The target is a predicted flavin-nucleotide-binding protein from Blastocatellia, possibly one domain of a longer chain, and the binder is an 82-residue helical minibinder.

Target sequence: MIVPLSDEEARELLRRNKLARLGCITDKWPYVVPVNYIYDDGAVYLHSLPGMKINALRARPEACLQVDEIEDDRRWRSVIAFGHYEEIKDSRRSFYLNELLRHFPWLTPVESRIAFDAEPVPVIIFRIRIEELTGLKEE

Starting binder sequence: GEEQVKKALQIFLNVLDDLFENHPEEVKKMKEEAEFQYYVRSIRVFLQALVKDAGLDGVTKEDFDELMEEFVKLLRERVAAQ

Modelled complex:
């Protein structure tokens, strides 16, 4: 039977997981990519290099982030967090850079192909403050 | 100067320690040379960001590259010792 998650169950699912699907609005297609995140006090925090998702989010900050846990076709749980992209450029940046690096000291395969020649490649720290959280489970 | 390079070295050593403490599965993958190079490339980007964010403007590109060479040497030694 498919039933809603409680708010507590939904937040705990976000807290205990590290991998999500980030949904971005683009000019032509919905854009969905795998991302790592940390959950902290009603927001999810991420690192990224410049690229398509960052360009999309800077143009249209409306985003969603989906997380699930799946045992099989009839036993699973899923949450979707909705909110807006916000780059962290203030004094909090160092804290979240260190926290994100502690959890995810790697780049995606796409990011790893960016040239690192003469200048530091910018690392973008951003969050999605959760404005709406929905969840479902089947057990 | 020399004091800033010491602070940068501490950042490098903290990242090295963290990899082995918190990322044992990634460390295991680093025994393969292709994976090792992938992780080194990724970590270089983050070490550059960490040094910059720490305000260590006295760390030159030459200093950073020397620290990075030592980091790679230490990483390779510790991966091999696993």

The starting design sits on the target mainly through its third helix, helped by the end of the first helix, the loop after it and the start of the second. Its fourth helix makes no steady contact with the target. At the centre, binder Phe46 lies among target residues His47, Leu101, Pro105, Trp106, Leu107 and Val123. Further along the third helix, binder Leu50 meets target Leu97 and Leu101, and binder Asp53 forms a salt bridge with target Arg93. Towards the other end, the side chains of binder Tyr38 and Ser42 hydrogen-bond to the backbone of target Leu107. Binder His23, in the loop, hydrogen-bonds to the backbone of target Arg102 and rests against His103, Pro105 and Trp106. Binder Asp18 and Leu19 touch Arg102 and Pro105 respectively, while binder Glu26 and Tyr39 lie against Trp106.

All structures and binding outcomes described here are computed, not measured, and whether any of these designs binds in reality is unknown. Each variant is compared with the best design up to that point, called the baseline.

The first variant pairs D18E with S42G, and the pair is predicted to be detrimental to binding the target. In the baseline, Asp18 lies against target Arg102, and Ser42 touches Trp106 and Leu107 while bonding to the latter's backbone. The model finds no reliable placement for the altered binder. Glycine has no side chain with which to replace the serine's hydrogen bond, which may contribute, but the two substitutions are not separated. The baseline keeps Asp18 and Ser42.

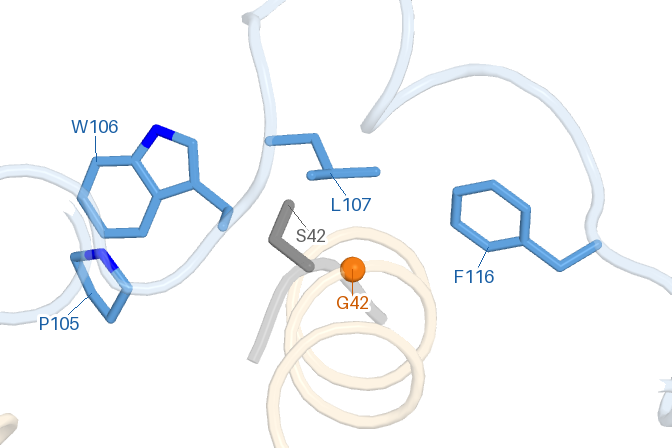
Close-up of S42G, with the old side chain in gray, the new one in orange and target residues Pro105, Trp106, Leu107 and Phe116 in blue. Throughout, dashed lines are the polar contacts of just the one model drawn; the text goes by what most predictions agree on, which may be fewer bonds.

If I43L is applied to the binder, predicted binding goes up. Residue 43 is on the third helix, at the edge of target Pro105. Isoleucine and leucine are equally large and similarly greasy, and both make only slight contact with that proline, so the contacts do not explain the gain. Leu43 joins the baseline.

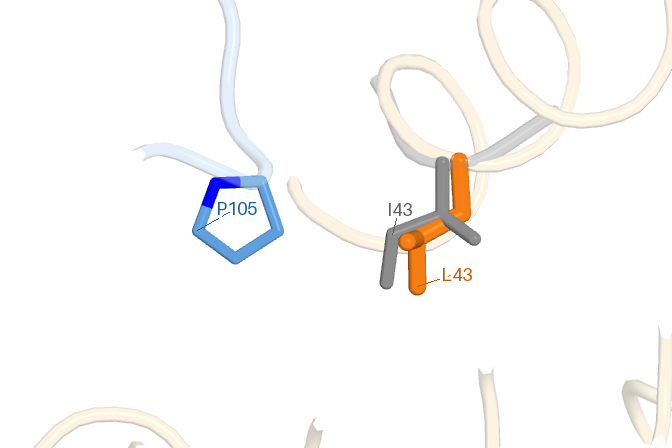
Close-up of I43L beside target Pro105.

As a result of D53V, predicted affinity decreases sharply. Asp53 lies against target Arg93 and Leu97 and forms a salt bridge with the arginine. Valine carries no charge and cannot form that bridge, which is a likely reason why the model loses a dependable pose. The baseline retains Asp53.

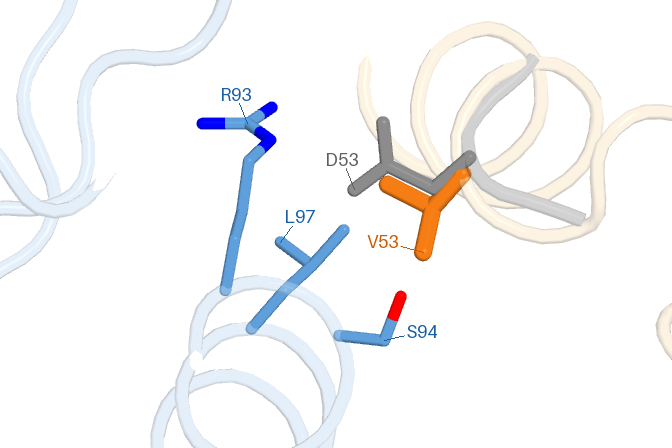
Close-up of D53V, laid onto the earlier design's pose, with target residues Arg93, Ser94 and Leu97.

With A49W, this binder is predicted to grip the target much worse. Ala49 is a small residue on the third helix that rests against target Val123. Tryptophan is far bulkier, and the model no longer settles on a way to dock the binder. The likely inference is that the space here suits a small side chain. Ala49 stays.

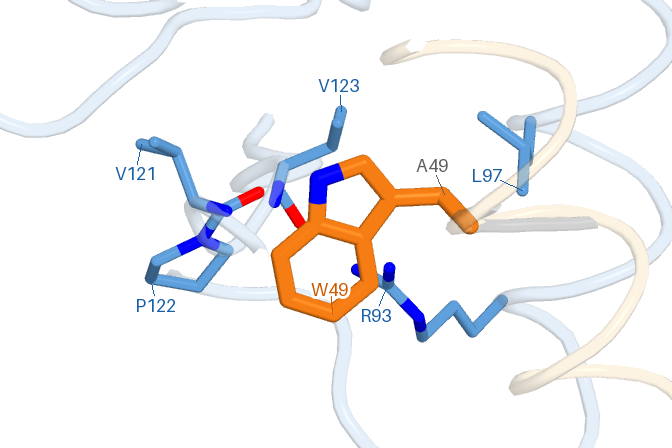
Close-up of A49W, laid onto the earlier design's pose, with target residues Arg93, Leu97, Val121, Pro122 and Val123.

The variant combining E26L and D53Y is predicted to bind much more weakly than the baseline. Glu26, on the second helix, touches target Trp106, while Asp53 holds its salt bridge to target Arg93. No trustworthy arrangement of the altered complex emerges. Tyrosine, like valine, lacks the negative charge that pairs with Arg93, so its loss may again matter, although the share due to E26L cannot be told. Neither substitution is carried forward.

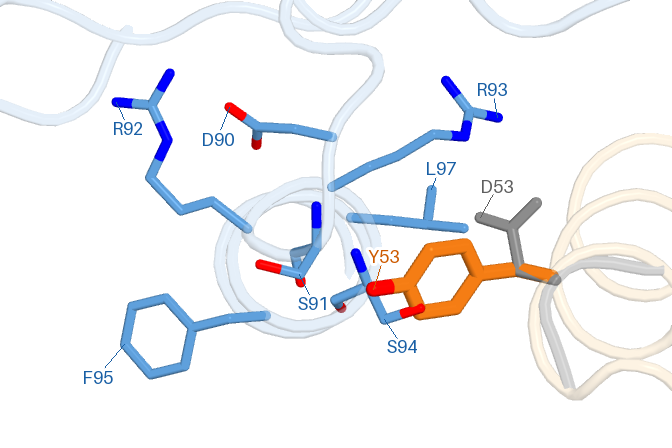
Close-up of D53Y, laid onto the earlier design's pose, with target residues Asp90, Ser91, Arg92, Arg93, Ser94, Phe95 and Leu97.

From what the model says, D53Q likely diminishes binding, and by a wide margin. Glutamine is polar but uncharged, so it too gives up the salt bridge with target Arg93. The binder's placement becomes uncertain once more. This suggests that polarity alone does not replace the aspartate's charge. The baseline still has Asp53.

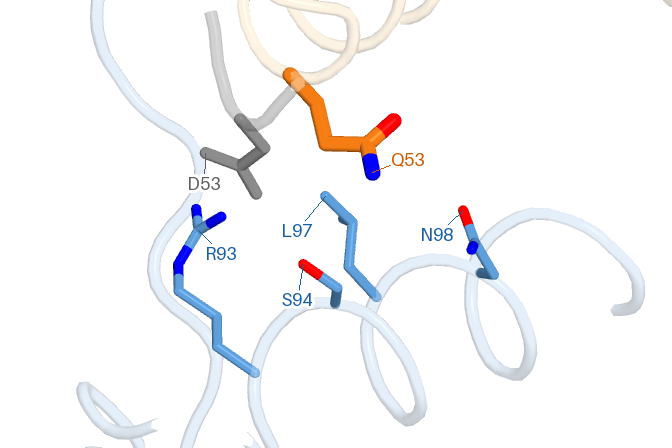
Close-up of D53Q with target residues Arg93, Ser94, Leu97 and Asn98.

L50Y is predicted to be detrimental to binding the target, relative to the baseline. Leu50 lies about one helical turn from Phe46, against target Leu97 and Leu101. Tyrosine keeps the contact with Leu101 and gains a hydrogen bond to Asn98, but no longer touches Leu97. A plausible reading is that the polar gain does not repay the lost greasy contact. Leu50 remains.

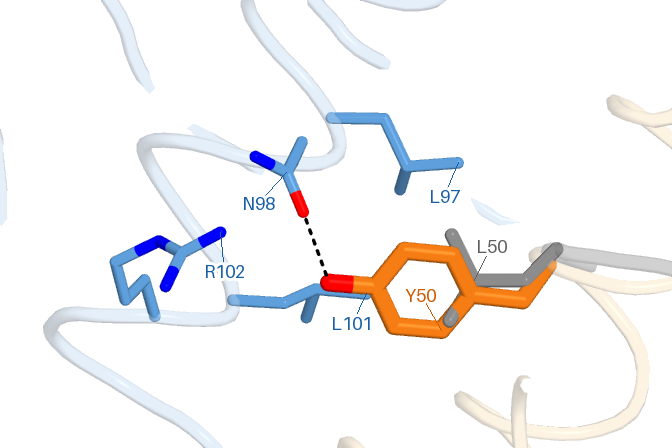
Close-up of L50Y with target residues Leu97, Asn98, Leu101 and Arg102.

If N22E and R41K are applied together, predicted binding goes up. Residue 22, near the end of the first helix, only grazes target Arg102 before and after. At position 41 on the third helix, arginine lies against target Phe116; lysine keeps that contact and adds a side-chain hydrogen bond to the backbone of Ser112. Binder Tyr38 also comes to rest on Trp106. The new hydrogen bond may help, but the pair leaves the credit undivided. Both Glu22 and Lys41 enter the baseline.

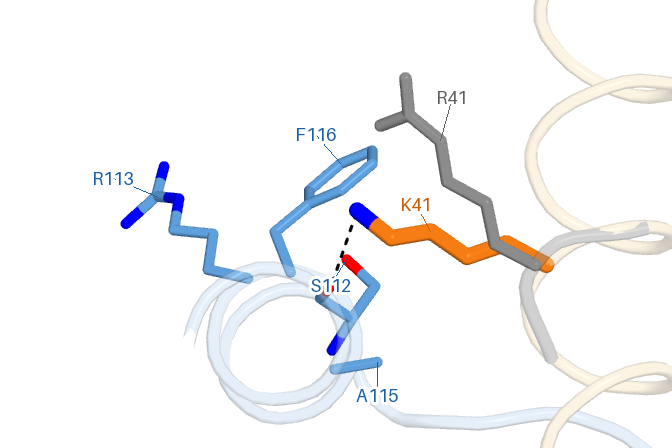
Close-up of R41K with target residues Ser112, Arg113, Ala115 and Phe116.

As a result of L43I together with V45R, predicted affinity decreases sharply. Leu43 lightly touches target Pro105, and Val45 makes light contact with Leu49, Leu107, Val121 and Val123. The model cannot place the altered binder with any assurance. Arginine brings a long, charged side chain into largely greasy surroundings, a likely source of trouble, though L43I may contribute. The baseline keeps Leu43 and Val45.

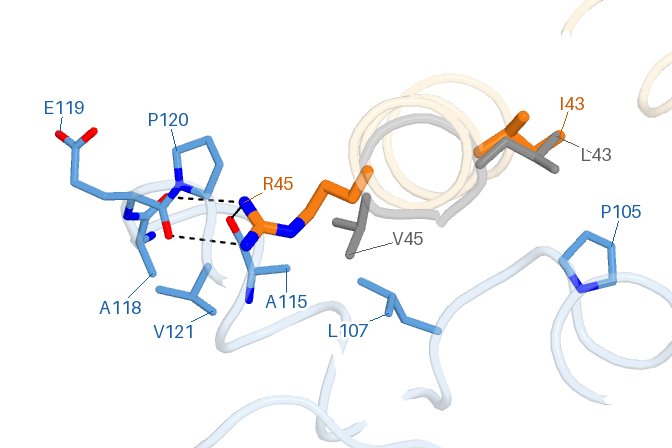
Close-up of V45R and L43I with target residues Pro105, Leu107, Ala115, Ala118, Glu119, Pro120 and Val121.

With L43M, this binder is predicted to grip the target better. Methionine's longer, flexible side chain makes fuller contact with target Pro105 than leucine did, which probably helps. Around it, binder Leu19 and Met30 now meet Trp106, and Tyr39 adds Pro105. There are losses too: Lys41 leaves Phe116, and binder Arg44 gives up a salt bridge with target Glu119. Met43 is carried forward.

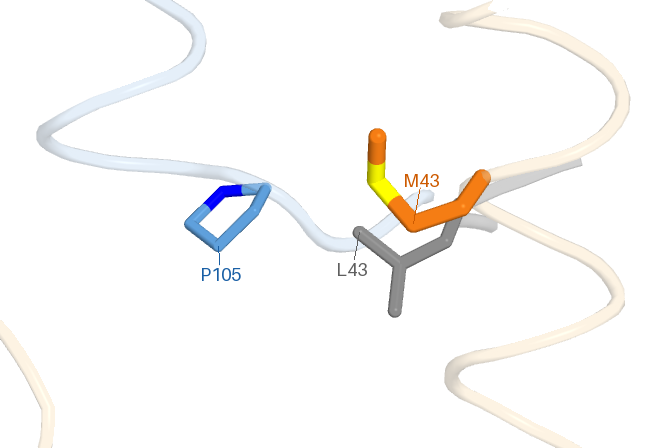
Close-up of L43M beside target Pro105.

The variant with M43I and E70I is expected to bind much more weakly than the baseline, according to the model. Ile43 falls back to a slight touch on target Pro105, and binder Leu19, Met30 and Tyr38 all lose Trp106. Residue 70, on the fourth helix, has no lasting contact with the target in either form. The shorter side chain at 43 may account for part of the drop, but the two effects remain entangled. The baseline keeps Met43 and Glu70.

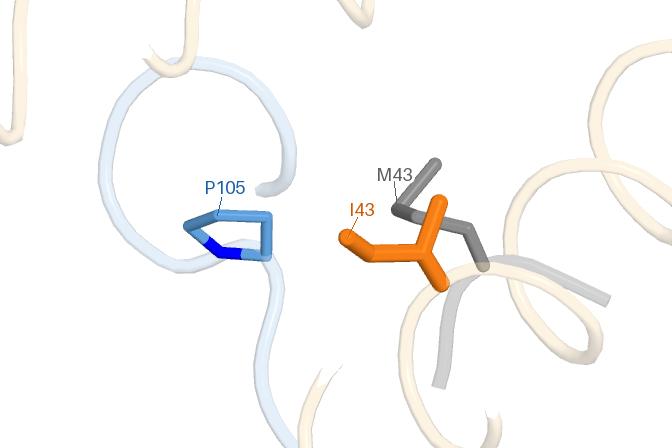
Close-up of M43I beside target Pro105.

From what the model says, E35A with F71Y likely has no effect on binding. Glu35 is on the third helix and Phe71 on the fourth, and neither the old nor the new residues hold a steady contact with the target. That fits the flat prediction; the only change nearby is that binder Lys41 regains Phe116. Neither substitution is adopted.

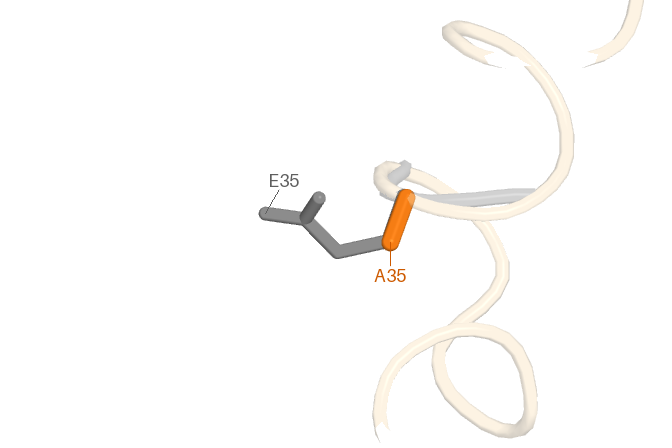
Close-up of E35A, with no target residue close enough to be drawn.

K41R is predicted to be detrimental to binding the target, relative to the baseline. Lys41 hydrogen-bonds to the backbone of target Ser112 and rests on Ala115. Arginine, equally positive, instead lies on Phe116, and binder Leu19 and Met30 lose Trp106. Charge alone therefore cannot explain the difference; the missing hydrogen bond is a plausible cause. Lys41 stays.

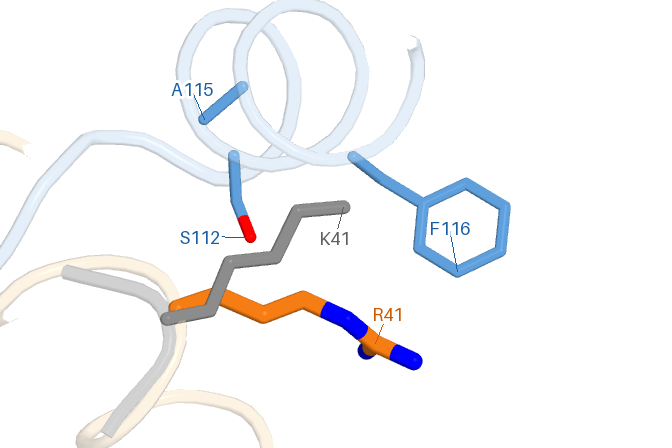
Close-up of K41R with target residues Ser112, Ala115 and Phe116.

If F46V is applied to the binder, predicted binding goes down steeply. Phe46 is the residue with the broadest reach, touching target His47, Leu101, Pro105, Trp106, Leu107 and Val123. Valine is greasy too, but much smaller and not aromatic, so it probably cannot fill the same space. The model no longer offers a firm pose, and Phe46 is retained.

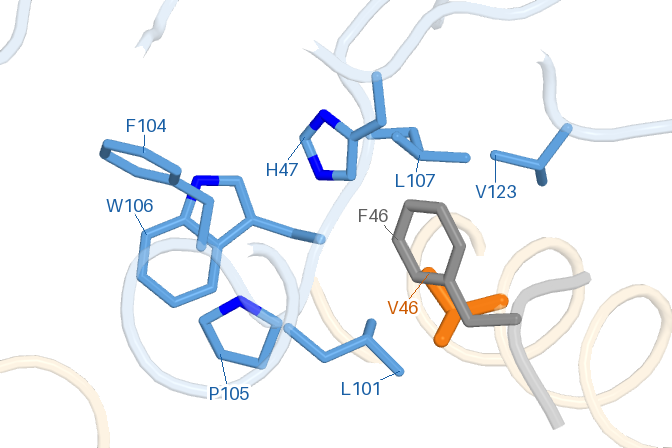
Close-up of F46V with target residues His47, Leu101, Phe104, Pro105, Trp106, Leu107 and Val123.

As a result of H23E, predicted affinity decreases sharply. His23 hydrogen-bonds to the backbone of target Arg102 and touches His103, Pro105 and Trp106. Glutamate keeps only the contact with Trp106, while binder Leu19 and Met30 lose theirs. The loss of the histidine's hydrogen bond and its neighbouring contacts is the likeliest explanation. The baseline keeps His23.

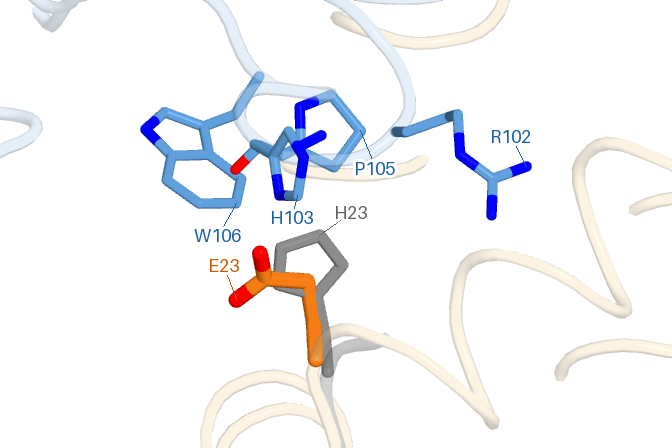
Close-up of H23E with target residues Arg102, His103, Pro105 and Trp106.

With E35A and E70I, this binder is predicted to grip the target much worse. Neither position touches the target steadily before or after, yet binder Leu19 and Met30 lose Trp106. E35A was predicted neutral alongside F71Y, which casts suspicion on E70I, also present in the unfavorable pairing with M43I. It has not been tried alone, however, and the direct contacts give no reason for the drop. The baseline is unchanged.

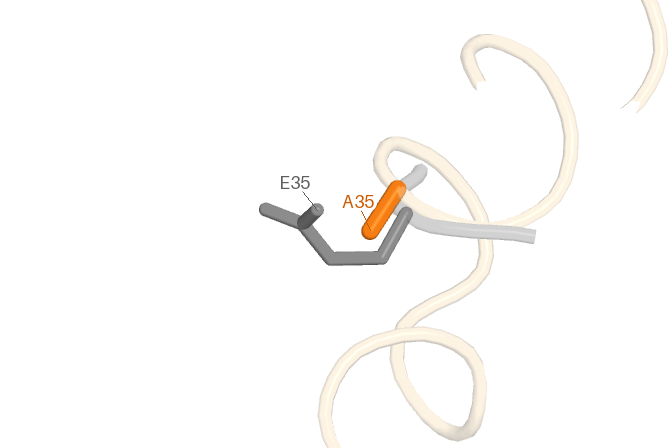
Close-up of E35A, with no target residue close enough to be drawn.

The variant with E26D and L50R is predicted to bind much more weakly than the baseline. Asp26 still touches target Trp106. Arg50 still reaches Leu97 and Leu101, and adds hydrogen bonds to Asn98, including its backbone. Even so, binder Leu19 and Met30 lose Trp106. Placing a charge beside two leucines may cost more than the new bonds return, although E26D could share the blame. Glu26 and Leu50 stay.

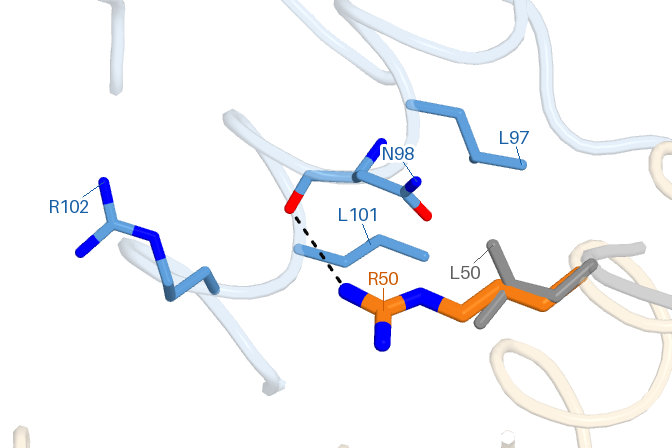
Close-up of L50R with target residues Leu97, Asn98, Leu101 and Arg102.

From what the model says, V45Y likely diminishes binding, and strongly. Val45 rests on target Leu107; tyrosine turns instead to Leu49, Pro120 and Val121. Binder Leu19 and Met30 also lose Trp106. The larger side chain finds new partners but probably disturbs the fit around it. The baseline keeps Val45.

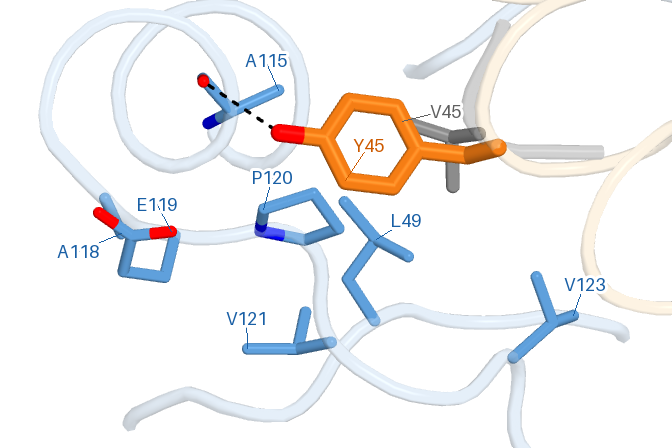
Close-up of V45Y with target residues Leu49, Ala115, Ala118, Glu119, Pro120, Val121 and Val123.

F46I is predicted to be highly detrimental to binding the target, relative to the baseline. Isoleucine retains only Leu101 and Leu107 of the phenylalanine's target contacts. Elsewhere, binder Asp18 loses Arg102, His23 loses Trp106, and Leu19 exchanges Trp106 for Pro105. Binder Tyr38 and Lys41 gain contact with Phe116, which does not appear to compensate. The smaller, non-aromatic side chain probably leaves the centre underfilled, and Phe46 stays.

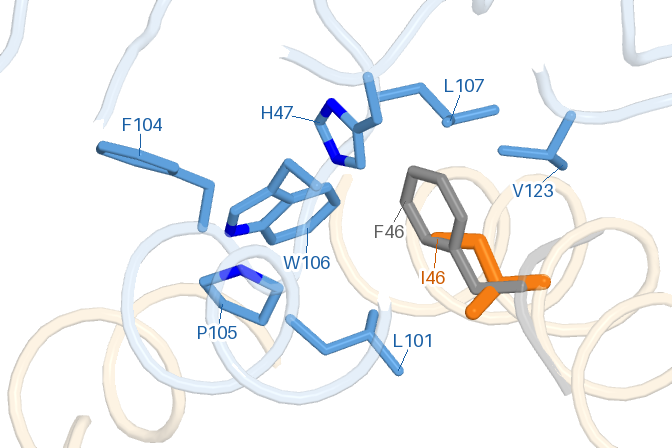
Close-up of F46I with target residues His47, Leu101, Phe104, Pro105, Trp106, Leu107 and Val123.

The best design overall is therefore the baseline carrying N22E, R41K and I43M relative to the start, the last reached by way of leucine. It is predicted to bind far better than the starting design, and the model places its interface with confidence.

Final binder sequence: GEEQVKKALQIFLNVLDDLFEEHPEEVKKMKEEAEFQYYVKSMRVFLQALVKDAGLDGVTKEDFDELMEEFVKLLRERVAAQ

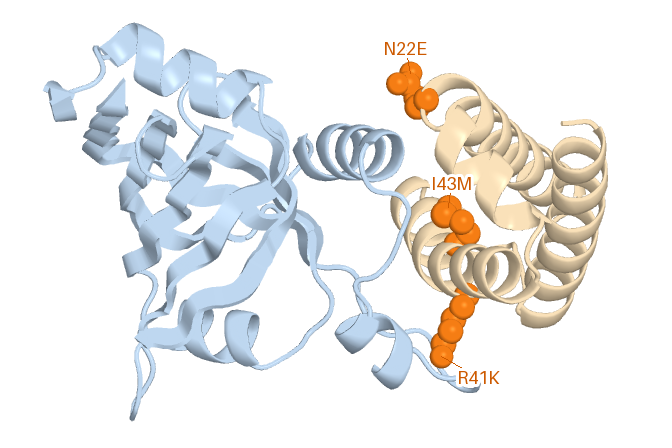
The whole final complex, with the target in pale blue, the binder in pale orange and the side chains that differ from the start as orange spheres.

Taken together, the predictions favor a binder whose third helix presents a large aromatic residue at its centre. Phe46 fills the space among target His47, Leu101, Pro105, Trp106, Leu107 and Val123, and neither valine nor isoleucine replaces it in the model. Beside it, position 50 wants a greasy side chain against Leu97 and Leu101: tyrosine is predicted to be worse, and arginine much worse, though only in company with E26D. Position 53 wants a negative charge for target Arg93, since valine and glutamine are both strongly disfavored, as is tyrosine when paired with E26L.

Modest side chains are favored at two positions on the same helix. Tryptophan at 49 and tyrosine at 45 are both strongly unfavorable in the predictions, and arginine at 45 fares no better, although it was tried only with L43I. At position 43, the predictions prefer methionine to leucine and leucine to isoleucine, with methionine making the fullest contact with target Pro105. At 41, lysine is preferred to arginine, probably for its hydrogen bond to the backbone of Ser112. His23 is worth keeping for its bond to the backbone of Arg102 and its contacts around Trp106.

Some lessons remain open. The benefit of N22E is not separated from that of R41K, and the harm of D18E with S42G is not assigned to either. Glu70 deserves caution despite its lack of target contact, because both pairings containing E70I are predicted to be much worse. What the predictions advise against is shrinking the central aromatic, removing the charge opposite Arg93, crowding positions 45 and 49, or giving up greasy contact at position 50 for new hydrogen bonds.